# Shaping a minibinder against a DUF1493 protein

The target, a DUF1493 domain-containing protein from Enterobacterales: MSQVIDDEVREFVKQELPLVTTLFLKVVEISDNSSLQGVYEPEDIAEMMEKYFQWFDVTPDSFSLHNYFPWEKKSIFSGNPVNAGKKPLTISMLIESAKAGCWIY

The starting design, a 93-residue minibinder: SERRRRARRIKEELLRIYRERLRGNPELARILEGIVERISFGEVEDENGEEFLEIAIITRRGVKPFQVPINSSDSVEREALRYYESLKEIANQ

Structure prediction before any mutation:
């Protein structure tokens, strides 16, 4: 039962987010614990999350994009503390929230 | 649908040509490897319902979009050449 939900969420995320590759067309693999923000653009993630809450009937009340974005690689020249401490968003979090019926992060 | 199958075929052929040309120019590939972080592939639709394959080249300086009409009468080879030329522009700044 729980493994079915895991696979459904993984497949949903794969279907709803764009294909991303390296320059040499190697698919960028994501694991359940990979930060989605490191691979995908905020607009794509936001659109996917909206569909996720609806498709899996997950109560979204505690979800805020402000906890997850902006997401940038830190630069020695960047003095933007707003990017520090943003939470990773992962497939594992989507799986556990689907099991719970509400966003639990 | 037939549109989705057509889009996939165009994407596959364009990527095959792109890979072959990049392998044939290792100096360009080396320069781009230092600039390009990743490439994102999507489909977009304009206000008239025309569909495009969008290839977003994500660099440290920003995102460079390239759009290929899915229903273009031009050959896939011609579109791949245009894409390859845009990569050379990115490499030269």
């Amino acid at each position: 039962m729980s493994q079915v939900i895991d696979d459904e969420v993984r497949e949903f995320v794969k279907q709803e987010l764009p294909l991303v590759t390296t320059l040499f067309l190697k698919v960028v693999e994501i694991s359940d614990n990979s930060s989605l923000q490191g691979v995908y653009e905020p607009e794509d993630i936001a659109e996917m999350m909206e569909k996720y809450f609806q498709w899996f009937d997950v109560t979204p009340d505690s979800f805020s994009l402000h906890n997850y974005f902006p997401w940038e690689k830190k630069s020695i020249f960047s003095g933007n503390p707003v990017n520090a401490g943003k939470k990773p968003l992962t497939i594992s979090m989507l799986i556990e929230s689907a099991k719970a019926g509400c966003w639990i992060y | 649908s037939e549109r989705r199958r057509r889009a996939r075929r165009i994407k596959e052929e364009l990527l095959r040509i792109y890979r072959e040309r990049l392998r044939g120019n290792p100096e360009l590939a080396r320069i781009l490897e230092g600039i390009v972080e990743r490439i994102s592939f999507g489909e977009v639709e304009d206000e008239n319902g025309e569909e495009f394959l969008e290839i977003a080249i994500i660099t440290r300086r920003g995102v460079k979009p390239f759009q290929v009409p899915i229903n273009s009468s031009d050959s896939v080879e011609r579109e791949a050449l245009r894409y390859y030329e845009s990569l050379k522009e990115i490499a030269n700044q």

The site centers on a target loop running from P18 to L25, with G38, V39, E41, E43 and D44 nearby. The binder's first strand makes backbone hydrogen bonds to this loop, from I39 to target T21 and from F41 to target L19. Its first two helices gather around the target's hydrophobic L23, F24 and L25, while binder R38 reaches across to target V39 and E41.

All structures and binding changes here are computed, not measured. Each trial mutates the template, meaning the best design so far, and is compared with it.

## Trial 1: R19→Y and I39→L

In the binder's first helix, R19 rests against target L25. On the first strand, I39 bonds to the T21 backbone and packs against target L23.

The pair brings a predicted gain and becomes the template. Y19 touches F24 as well as L25, while L39 keeps the isoleucine's contacts. An aromatic ring plausibly suits this greasy patch better than arginine, though either mutation could be responsible.

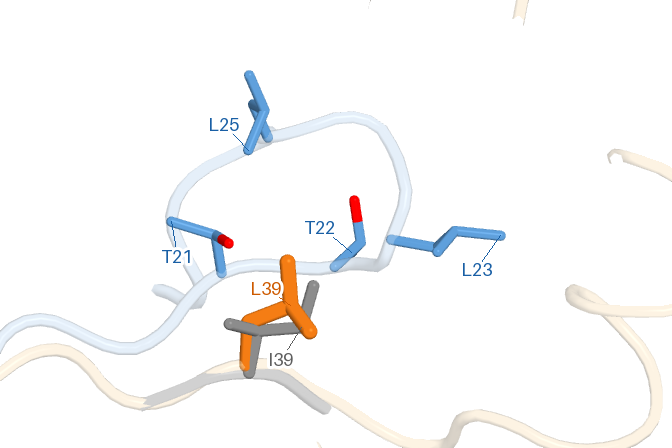
Binder I39→L beside target T21, T22, L23 and L25, with the old side chain gray, the new one orange and target residues blue. Only one of the repeated predictions is pictured each time, with dashes for its possible hydrogen bonds; the discussion ignores those that don't recur across predictions.

## Trial 2: F41→R and P69→R

Besides its backbone bond, binder F41 lays its ring against target L19 and T21. P69, on the third strand, has no lasting contact with the target.

The result is a large predicted loss, and the binder can no longer be placed reliably. A charge probably makes a poor substitute for the ring beside L19, although replacing the proline could also disturb the fold.

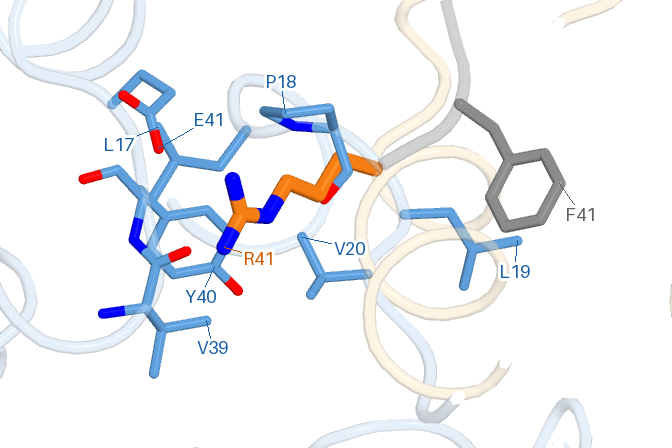
F41→R overlaid on the template's pose, near target L19, V20, V39 and E41.

## Trial 3: L32→F and I58→M

From the binder's second helix, L32 packs against target L23. I58, on the second strand, just grazes target E41.

This combination is computed to be strongly unfavorable, with no dependable binding geometry. Both replacements are hydrophobic, so shape is the likelier problem: phenylalanine may crowd L23, though the methionine cannot be cleared.

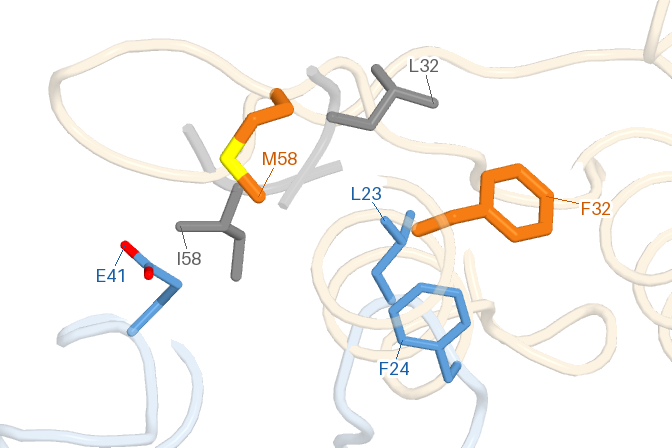
L32→F and I58→M superposed on the template's pose, with target L23, F24 and E41.

## Trial 4: E33→Q and R60→M

Binder E33, in the second helix, leans on target F24, and the loop residue R60 on target I76.

The mutations are predicted to be tolerated, with essentially no change, so the template stays. Q33 still meets F24, M60 only brushes target K74, and binder L39 picks up target T22. Glutamine keeps glutamate's shape, which suggests that this contact needs no charge. The I76 contact looks dispensable.

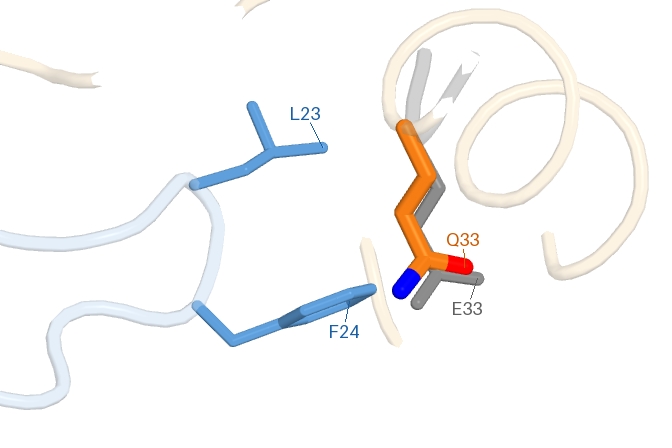
E33→Q next to target L23 and F24.

## Trial 5: R38→A and R60→Q

On the first strand, binder R38 packs against target V20 and V39, hydrogen-bonds to the V39 backbone and forms a salt bridge with E41, though it lies near the like-charged K73. R60 touches target I76.

Here there is a predicted loss. A38 contacts only I76, and Q60 makes no persistent contact. Since R60 was replaced without evident cost in trial 4, the missing R38 network is the likelier cause, apparently outweighing any relief from repulsion by K73.

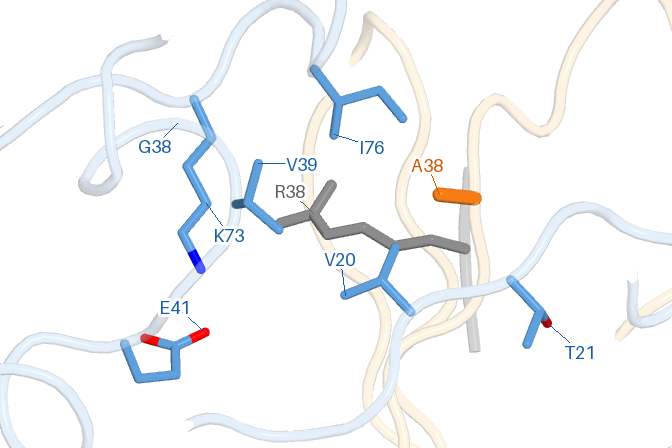
R38→A among target V20, V39, E41, K73 and I76.

## Trial 6: L32→F and L39→K

Both binder leucines pack against target L23, and L39 also makes the backbone bond to T21.

The variant is predicted to be severely damaging, and its docking becomes uncertain. Lysine would bring a charge against a hydrophobic side chain. However, L32→F was also part of the loss in trial 3, so the lysine's share is unknown.

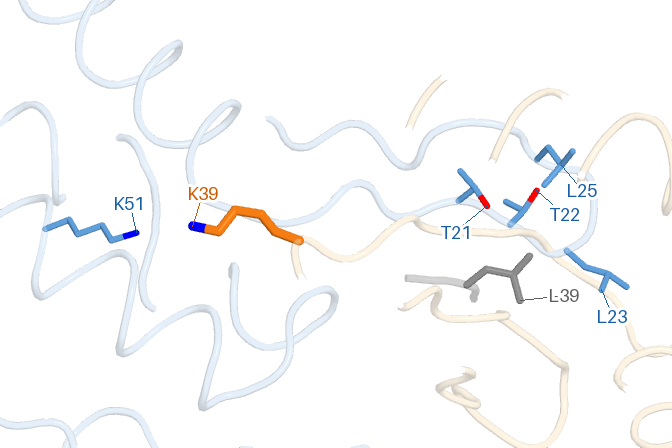
L39→K placed on the template's pose, with target T21, T22, L23 and L25.

## Trial 7: K11→I and F41→W

K11, in the binder's first helix, makes only glancing contact with target L19. F41 sits against L19 and T21.

A large predicted loss follows. I11 still skims L19, while W41 keeps the phenylalanine's interactions and adds a contact with L25 and a hydrogen bond to T21. These contacts do not explain the loss. The larger ring may fit with strain, or isoleucine may suit position 11 poorly.

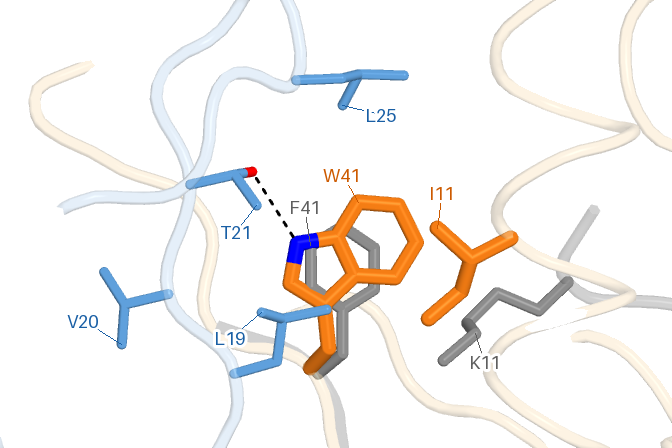
F41→W and K11→I around target L19, V20, T21 and L25.

## Trial 8: L22→R and R60→M

Binder L22, in the first helix, lies against both L23 and F24 of the target. R60 rests on target I76.

The pair is computed to be highly unfavorable and yields no trustworthy complex. R60→M was tolerated in trial 4, so suspicion falls on R22, whose charged group would be costly to bury between two hydrophobic residues.

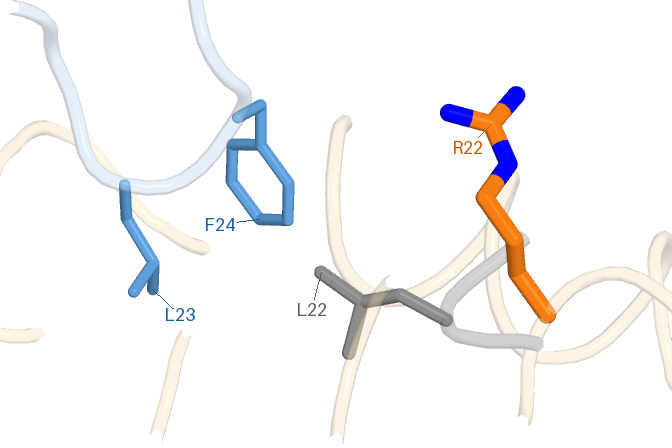
L22→R beside target L23 and F24.

## Trial 9: A29→I and F41→A

The small A29 of the binder's second helix sits against target F24, while F41 covers L19 and T21.

Predicted binding falls sharply, and the binder's position is left unresolved. Isoleucine may be too bulky so close to F24, and alanine would remove the ring's packing. Either could be enough.

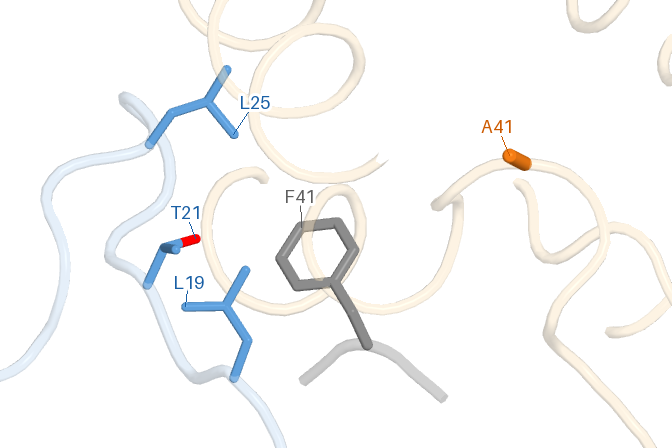
F41→A mapped onto the template's pose, with target L19, T21 and L25.

## Trial 10: A29→Q and L39→A

Binder A29 contacts target F24, and L39 contacts L23 while pairing with the T21 backbone.

These mutations are predicted to be very damaging, leaving no well-defined arrangement. Alanine can still make a backbone bond but would probably leave a gap beside L23. Glutamine, like isoleucine before it, may need more room than position 29 offers.

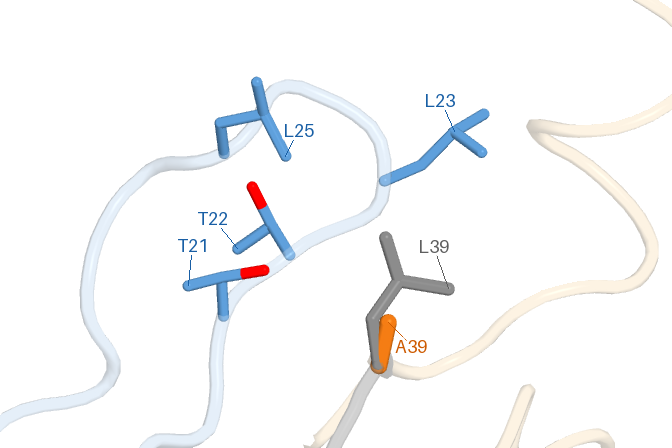
L39→A overlaid on the template's pose, near target T21, T22, L23 and L25.

## Trial 11: E33→V and L39→T

The binder's E33 lies along target F24, and its L39 lies against L23 and bonds to T21.

The outcome is a large predicted loss, without a reliable model of the interface. Isoleucine served at position 39 in the starting design, so threonine's small size and polarity are more suspect than its branching. Valine, a weaker helix former than glutamate, may add to the cost.

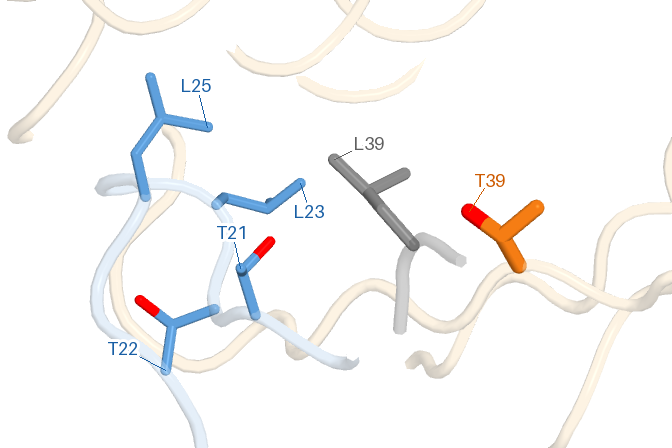
L39→T with target T21, T22, L23 and L25.

## Trial 12: K11→R and A56→R

Binder K11 skims target L19, and A56, on the second strand, makes no consistent contact.

The pair is predicted to be strongly advantageous and becomes the new template. R11 touches L19 as lightly as the lysine did, but R56 forms a salt bridge with target D44. A long, positive side chain can reach the acidic cluster of E41, E43 and D44, which alanine could not. That probably explains the gain, although the mutations are not tested separately.

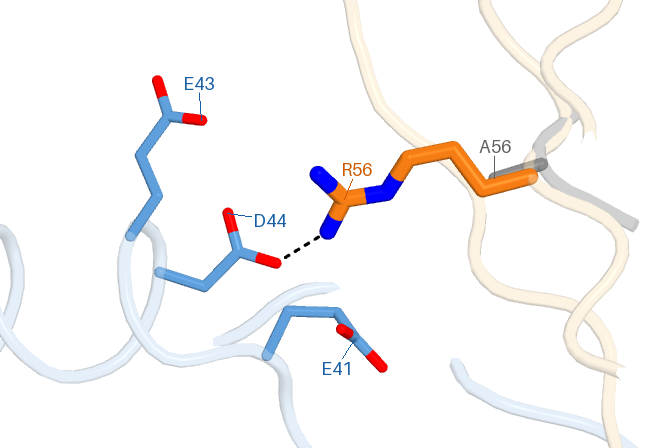
A56→R facing target E41, E43 and D44.

## Trial 13: R38→M and R56→N

Binder R38 engages target V20, V39 and E41, while R56 pairs with D44.

Replacing both gives a large predicted loss. The binder shifts on the target, with M38 retaining only V20 and N56 just brushing E41. Neither neutral residue can form a salt bridge, so the arginines seem to help hold the binder's orientation.

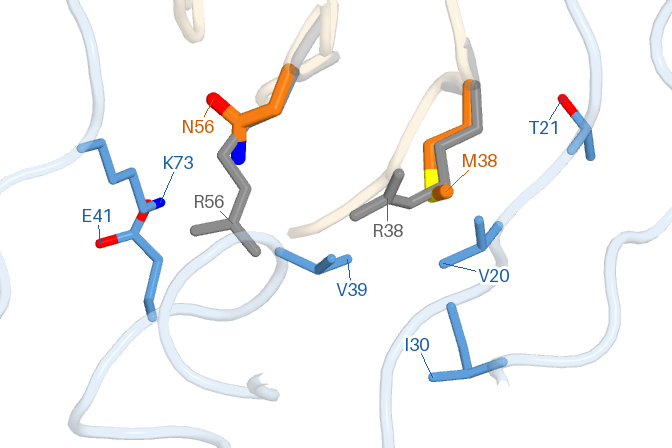
R38→M and R56→N, with the template laid onto the variant's pose, near target V20, V39, E41 and K73.

## Trial 14: R11→N and L39→E

R11 of the binder lies at the fringe of target L19. L39 holds its place against T21 and L23.

The variant is computed to be strongly unfavorable, and no convincing pose emerges. Charged, small and polar replacements at 39 have now all accompanied large predicted losses. Each came with a second mutation, but together they suggest that L23 needs a sizeable aliphatic partner.

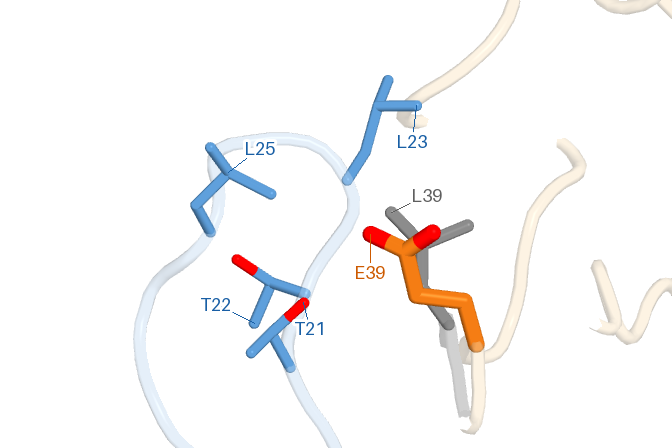
L39→E superposed on the template's pose, with target T21, T22, L23 and L25.

## Trial 15: L15→F and F41→M

In the binder's first helix, L15 packs against target L25. F41 lies on L19 and T21.

The two are predicted to be damaging. F15 still meets L25, M41 keeps the earlier contacts and adds target V20, and binder R11 settles more closely on L19. Binder Y19, however, loses L25. The bulkier F15 may displace it, or flexible methionine may fill the ring's space less well.

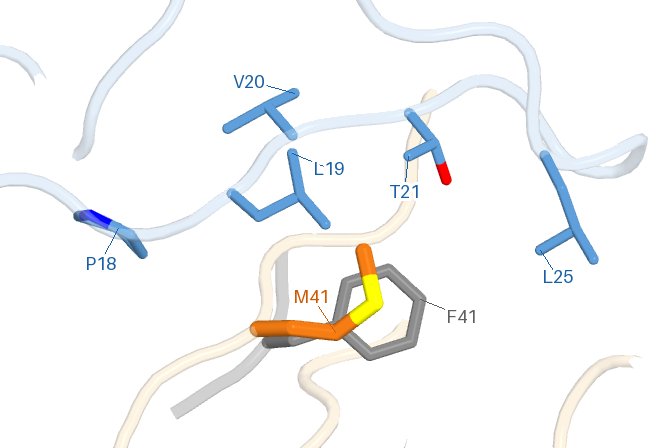
F41→M among target P18, L19, V20, T21 and L25.

## Trial 16: L32→Y and R56→Q

Binder L32 sits against target L23, and R56 makes the salt bridge to D44.

There is a large predicted loss, and the binding mode becomes uncertain. Glutamine gives up the charge pairing, yet earlier templates docked with only alanine there. That points to an added cost from Y32, consistent with both trials containing phenylalanine at this position.

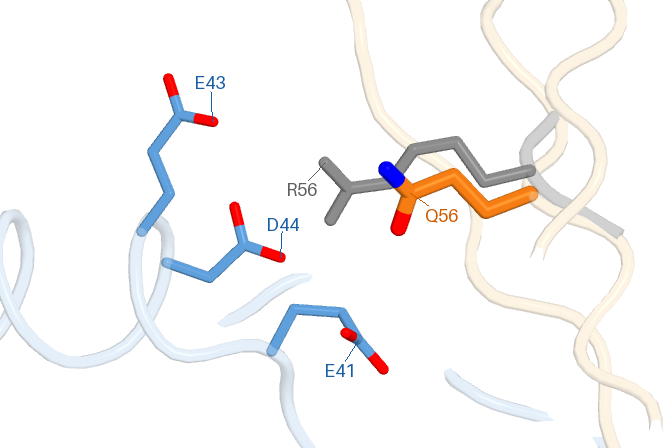
R56→Q opposite target E41, E43 and D44.

## Trial 17: E37→Q and Y83→F

Neither binder E37, on the first strand, nor Y83, in the third helix, is in steady contact with the target.

The pair is computed to be favorable and is carried forward. Q37 and F83 make no lasting contact either, so the interface offers no direct explanation. Removing a negative charge might ease the approach to an acidic surface, or losing the hydroxyl might improve the binder's own packing.

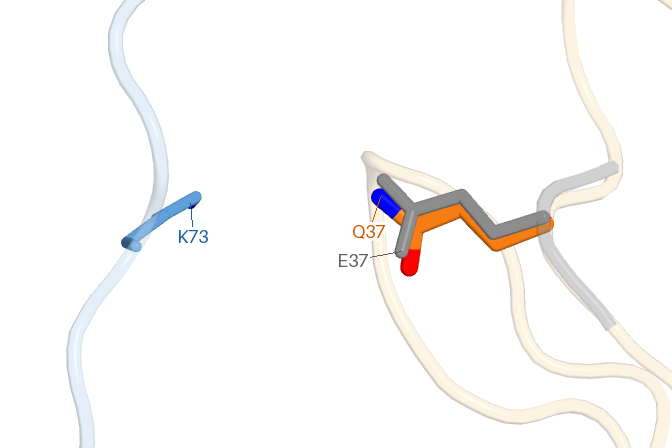
E37→Q with target K73.

## What this target wants from a binder

The best design combines R19→Y, I39→L, K11→R, A56→R, E37→Q and Y83→F: SERRRRARRIREELLRIYYERLRGNPELARILEGIVQRLSFGEVEDENGEEFLEIRIITRRGVKPFQVPINSSDSVEREALRFYESLKEIANQ

It shows a large predicted gain over the start, with a confidently modelled interface in which R56 bridges to both target E43 and D44, and I58 packs against target E41.

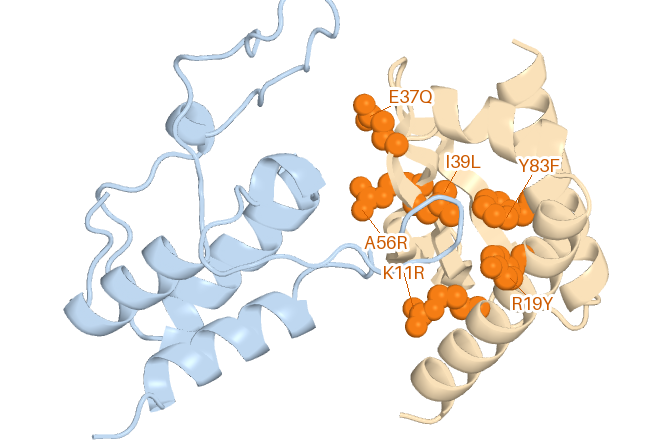
The final complex, with the target pale blue, the binder pale orange and side chains that differ from the start as orange spheres.

The predictions favor a strand paired with the target's L19 and T21 backbone, carrying leucine or isoleucine at binder position 39 and phenylalanine at 41. Around target L23, F24 and L25, they favor a close, mostly hydrophobic fit from binder L15, Y18, Y19, L22, A29, L32 and V36, with Y18 also hydrogen-bonding to the L23 backbone. Position 33 accepts glutamate or glutamine, and 60 appears permissive. Facing the target's acidic E41, E43 and D44, they favor arginines at 38 and 56.

The changes to avoid, inferred from paired mutations, are charges at 22, 39 or 41, small residues at 39 or 41, extra bulk at 29 or 32, and neutral replacements at 38 or 56. Even tryptophan or methionine at 41 accompanies a predicted loss despite added contacts, so fit appears to matter more than simply touching more of the target.